# Tuning a minibinder against ketol-acid reductoisomerase

The target is the N-terminal Rossmann domain of NADP(+)-dependent ketol-acid reductoisomerase (KARI) from Listeria monocytogenes serovar 1/2a.

Target sequence: TKVYYEDAVKNNALEGKTVAVIGYGSQGHAHSQNLRDNGNNVIIGIREGKSAESARNDGFDVYSVSEAADKADVIMILLPDETQGETYENEIKPNLKAGNSLVFAHGFNIHFDVINPPSDVDVFLVAPKGPGHLVRRTFVEGGAVPSLFAIYQDATGNARDTALSYAKGIGATRAGVIET

Starting binder, 73 residues: DETEAVFYYLRLAEEYGRAGNIEAIYRAARRRRPFPDLREFLRYLRRVLRRFFRRNIGDDDDFEDYFREIFGL

The site includes target loops around Lys129 and Pro146, strand residues such as Leu148 and Ile178, and a helix bearing Leu134, Arg137 and Thr138.

All structures and binding outcomes here are computed predictions, not laboratory measurements. Each candidate makes swaps in the template, the best design so far, and is compared with it.

## 1. F53Y/E69W

Binder Phe53, in helix 3, grazes target Leu134, while binder Glu69, in helix 4, rests against target Pro131. What does F53Y/E69W do?

Predicted binding is stronger, and both swaps enter the template. Tyr53 still only grazes Leu134, but Trp69 spreads across target Lys129, Gly130 and Pro131. Binder Ile57 gains contact with Leu134, and binder Tyr66 loses Gly130. The broad indole plausibly suits this loop, though neither swap is tested alone.

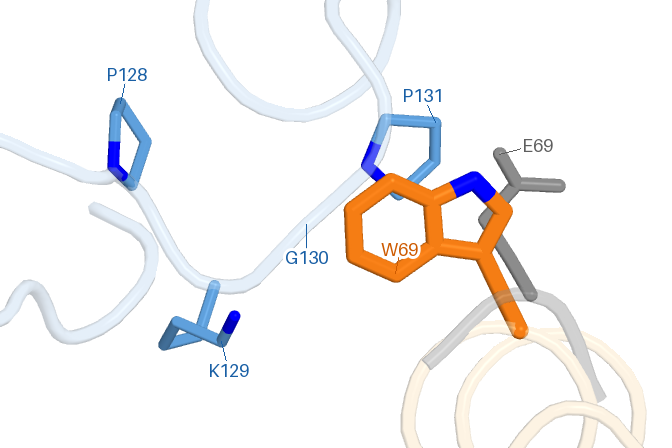
E69W beside target Lys129, Gly130 and Pro131, with the old side chain gray, the new one orange and target residues blue. Throughout, dashed lines are the polar contacts of just the one model drawn; a bond that most other predictions lack is treated as absent in the text.

## 2. F7L/N56Y

In binder helix 1, Phe7 nestles among target Val3, Pro146, Gly176 and Ile178. In helix 3, Asn56 brushes target Gly143, Ala144 and Ala175. How does F7L/N56Y fare?

Predicted binding is much weaker, with no reliable placement of the binder. Leucine may underfill the hydrophobic patch, tyrosine may crowd its neighbours, or both.

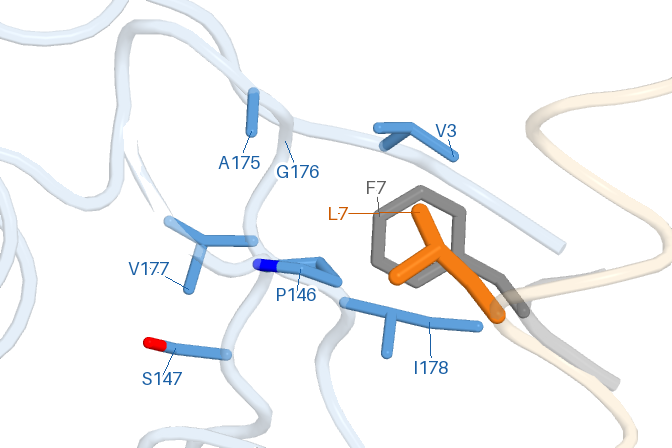
F7L among target Val3, Pro146, Gly176 and Ile178.

## 3. E14G/Y66D

Binder Glu14, in helix 1, forms a salt bridge with target Lys129 and touches target Leu148. Binder Tyr66, in helix 4, hydrogen-bonds to the Lys129 backbone and meets target Leu134. What follows from E14G/Y66D?

The candidate is predicted to bind much more weakly, and its position is uncertain. Losing either the charge pair or the aromatic ring could be responsible, and glycine may also loosen the helix.

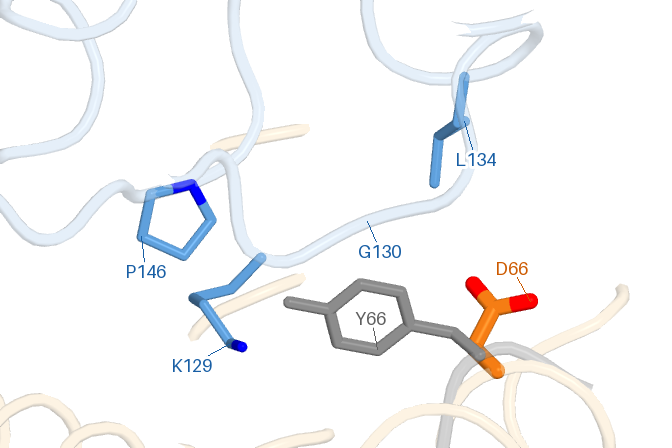
Y66D laid onto the template's pose, near target Lys129, Gly130 and Leu134.

## 4. E14D

What if binder Glu14, against target Lys129 and Leu148, is shortened by E14D?

Predicted binding is about the same, so the template stays. Asp14 keeps both the salt bridge and the Leu148 contact, and binder Asn56 settles against target Ala175. A shorter acid apparently reaches well enough.

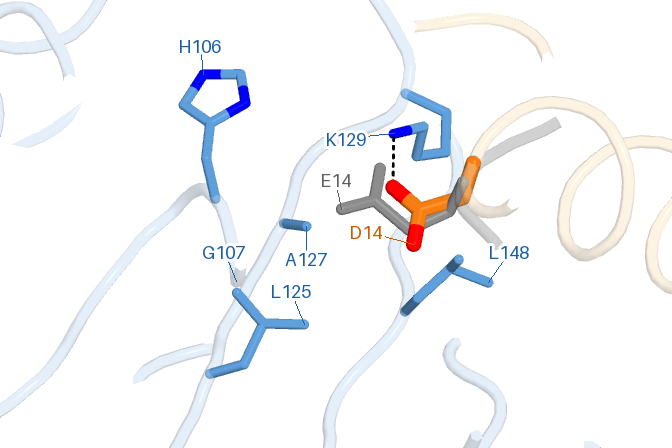
E14D beside target Lys129 and Leu148.

## 5. D62A/W69G

Asp62, in a binder loop, forms a salt bridge with target Arg137, and binder Trp69 covers target Lys129 through Pro131. How does D62A/W69G compare?

Much weaker binding is predicted, without a dependable model of the complex. The charge pair and the indole disappear together, so their separate costs are unknown.

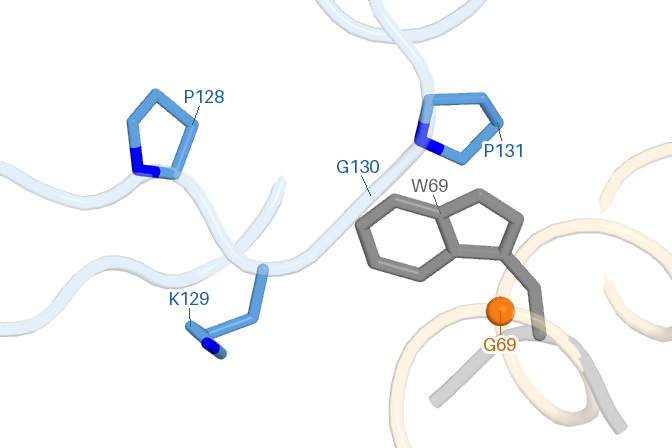
W69G beside target Lys129, Gly130 and Pro131.

## 6. I70W

Binder Ile70, in helix 4, leans on target Lys129. What happens with I70W?

Predicted binding becomes far weaker, and no clear docking arrangement emerges. The space beside Lys129 may be too tight for an indole.

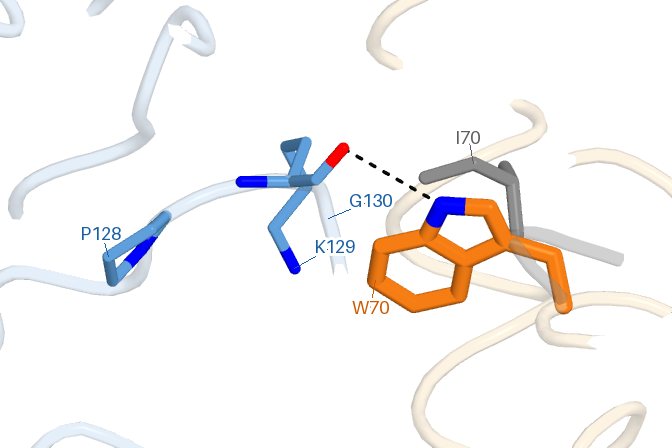
I70W near target Pro128, Lys129 and Gly130.

## 7. L10F/N56Q

Binder Leu10, in helix 1, lies against target Lys129 and Pro146, while binder Asn56 skims target Gly143, Ala144 and Ala175. What comes of L10F/N56Q?

This candidate has weaker predicted binding. Phe10 keeps the same partners, Gln56 skims the two alanines, and binder Ile57 loses its contact with Pro146. The larger ring might displace Ile57, but the glutamine could also contribute.

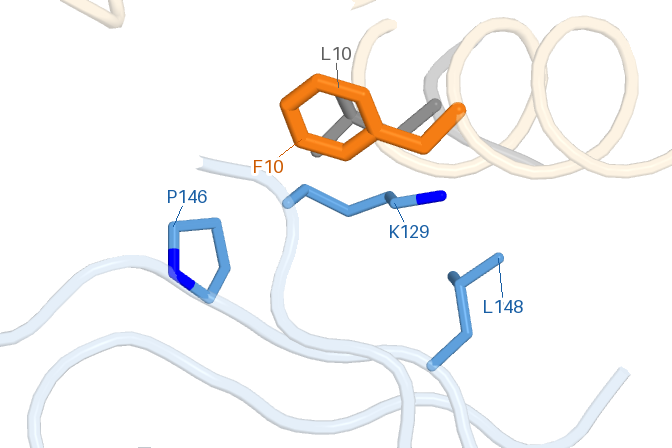
L10F near target Lys129, Pro146 and Leu148.

## 8. E14K

Binder Glu14 pairs with target Lys129 and touches target Leu148. What is the effect of E14K?

Binding is predicted to be far weaker, and the binder cannot be placed with confidence. A positive charge probably repels Lys129. Since aspartate is tolerated, charge seems to matter more than exact length.

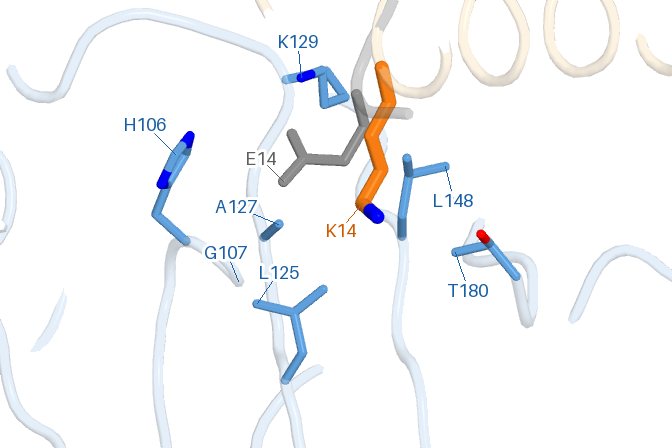
E14K near target His106, Lys129 and Leu148.

## 9. T3V

Binder Thr3, early in helix 1, just reaches target Tyr5. Does T3V make a difference?

Predicted binding is essentially unchanged, and the template keeps threonine. The valine makes only glancing contact with target Val3 and Tyr5, suggesting a peripheral position.

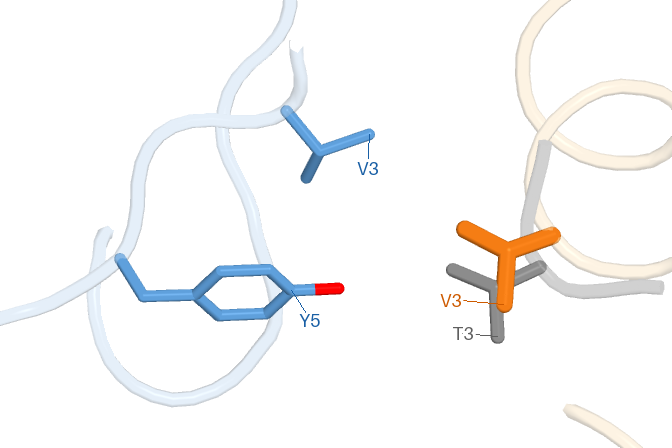
T3V beside target Val3 and Tyr5.

## 10. L10A

Binder Leu10 sits against target Lys129 and Pro146. How does L10A turn out?

The swap leaves predicted binding much weaker, with no trustworthy bound structure. Alanine probably leaves a gap where leucine covers the proline ring and the lysine's hydrocarbon stem.

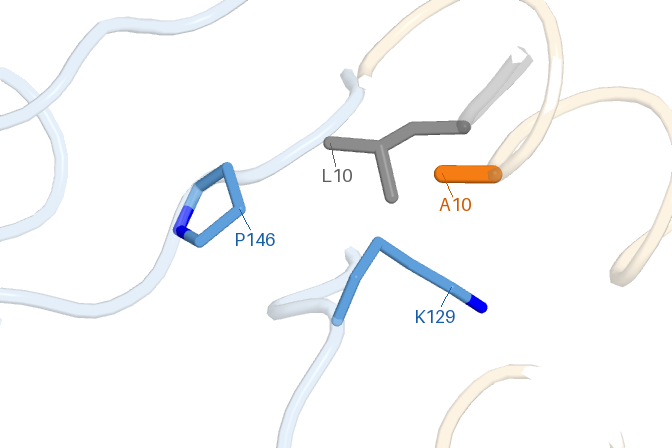
L10A beside target Lys129 and Pro146.

## 11. R11K

Binder Arg11, in helix 1, rests on target Thr180. What does R11K change?

Predicted binding holds steady, and the swap is not carried forward. Lys11 also rests on Thr180, so arginine's guanidinium group appears unnecessary.

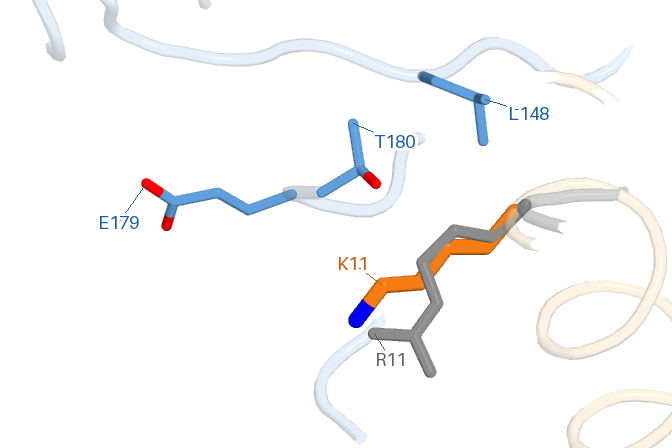
R11K near target Leu148, Glu179 and Thr180.

## 12. I57M

Binder Ile57, in helix 3, contacts target Leu134, Val145 and Pro146. Where does I57M lead?

Predicted binding is much stronger, and this candidate becomes the template. Met57 keeps Val145 and Pro146 and trades Leu134 for target Thr138. Binder Tyr53 now hydrogen-bonds to target Arg137, while binder Asn56 gains a backbone-to-backbone hydrogen bond with target Ala144 and closer contact with target Ala175. Flexible, unbranched methionine may let the whole helix seat better.

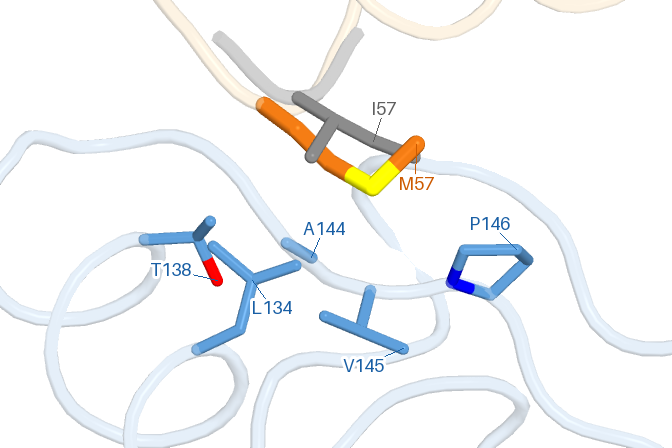
I57M among target Leu134, Thr138, Val145 and Pro146.

## 13. Y53H/M57R

Binder Tyr53 hydrogen-bonds to target Arg137, and binder Met57 fits against target Thr138, Val145 and Pro146. What does Y53H/M57R bring?

It brings far weaker predicted binding. His53 meets target Leu134 instead of Arg137. Arg57 turns to target Glu141 and Gly143, hydrogen-bonding to the Glu141 backbone. Binder Arg18 and Ile70 lose target His106 and Lys129, respectively. A charge probably suits the largely nonpolar patch poorly, though the lost tyrosine bond may also count.

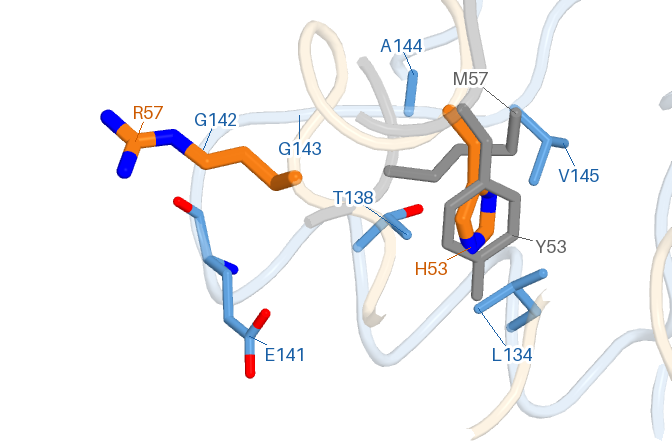
Y53H/M57R near target Leu134, Thr138, Glu141 and Gly143.

## 14. E4W/N56Q

Binder Glu4, in helix 1, lightly touches target Thr1. Binder Asn56 bonds through its backbone to target Ala144 and lies against target Ala175. How does E4W/N56Q perform?

Computed binding is much weaker, and the complex has no well-defined arrangement. Both candidates containing Gln56 lose ground, hinting at limited room, but each carries another swap that could be responsible.

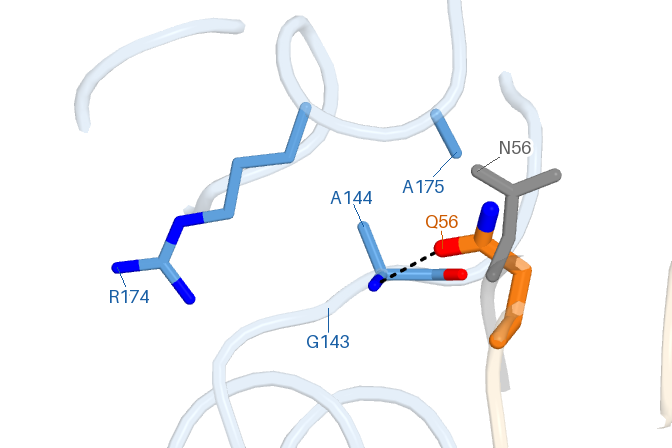
N56Q near target Gly143, Ala144 and Ala175.

## 15. R11A/E14D

Binder Arg11 contacts target Thr180, and binder Glu14 engages target Lys129 and Leu148. What results from R11A/E14D?

Predicted binding is comparable, so the template stands. Ala11 only brushes Leu148 and Thr180, and binder Arg18 no longer lies against target His106. Asp14 preserves the salt bridge and Leu148 contact, which probably matter more.

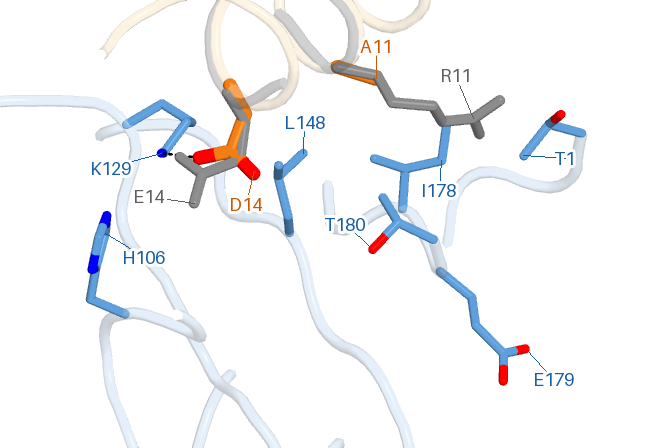
R11A/E14D near target Lys129, Leu148 and Thr180.

## 16. I70V

Binder Ile70 leans on target Lys129. What about I70V?

Little changes in predicted binding, and isoleucine stays. Val70 scarcely reaches Lys129, and binder Arg18 loses its packing against target His106. This position apparently accepts slight trimming more readily than tryptophan's bulk.

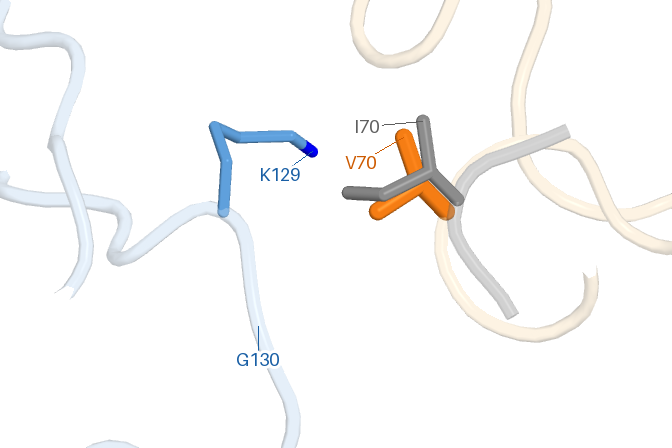
I70V beside target Lys129 and Gly130.

## 17. R11A

Binder Arg11 rests on target Thr180. What does R11A do alone?

Predicted binding stays level, and the template is retained. Ala11 merely grazes target Leu148 and Thr180, and binder Arg18 again eases away from target His106. Neither arginine's packing seems to contribute much.

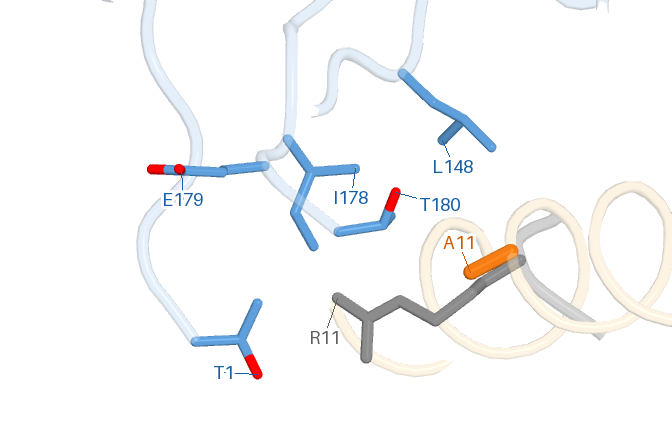
R11A near target Leu148 and Thr180.

## What the target wants

The best design is candidate 12, carrying F53Y/I57M/E69W. Its predicted binding is much stronger than the starting binder's, and its interface is modelled with confidence.

Final sequence: DETEAVFYYLRLAEEYGRAGNIEAIYRAARRRRPFPDLREFLRYLRRVLRRFYRRNMGDDDDFEDYFRWIFGL

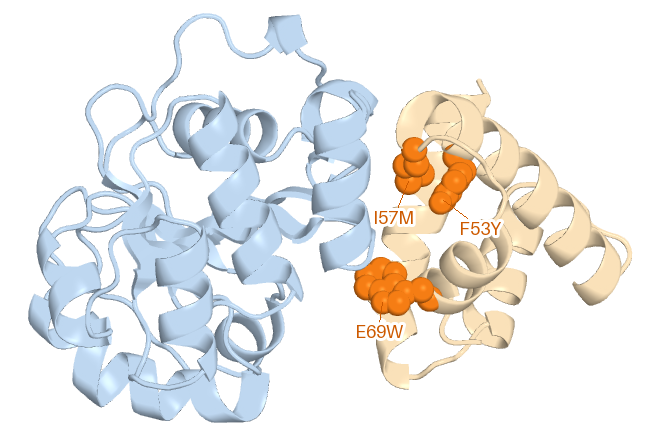
The final complex, with the target pale blue, the binder pale orange and the side chains changed by F53Y/I57M/E69W as orange spheres.

Around target Lys129 and Pro146, the predictions favor an acid of either length at binder position 14, leucine at 10, and a modest aliphatic side chain at 70. Against target Thr138, Val145 and Pro146, they favor methionine at binder position 57, the only gain traced to a single swap.

Paired swaps give less direct support for binder Phe7 in its hydrophobic patch, Tyr66 and Trp69 along the target's Lys129 loop, binder Tyr53 and Asp62 as partners for target Arg137, and a compact asparagine at binder position 56. Binder positions 3 and 11 tolerate the swaps tried.

In the binder, the predictions argue against a positive charge at 14, a tiny side chain at 10, a bulky one at 70 and, less certainly, a charged one at 57.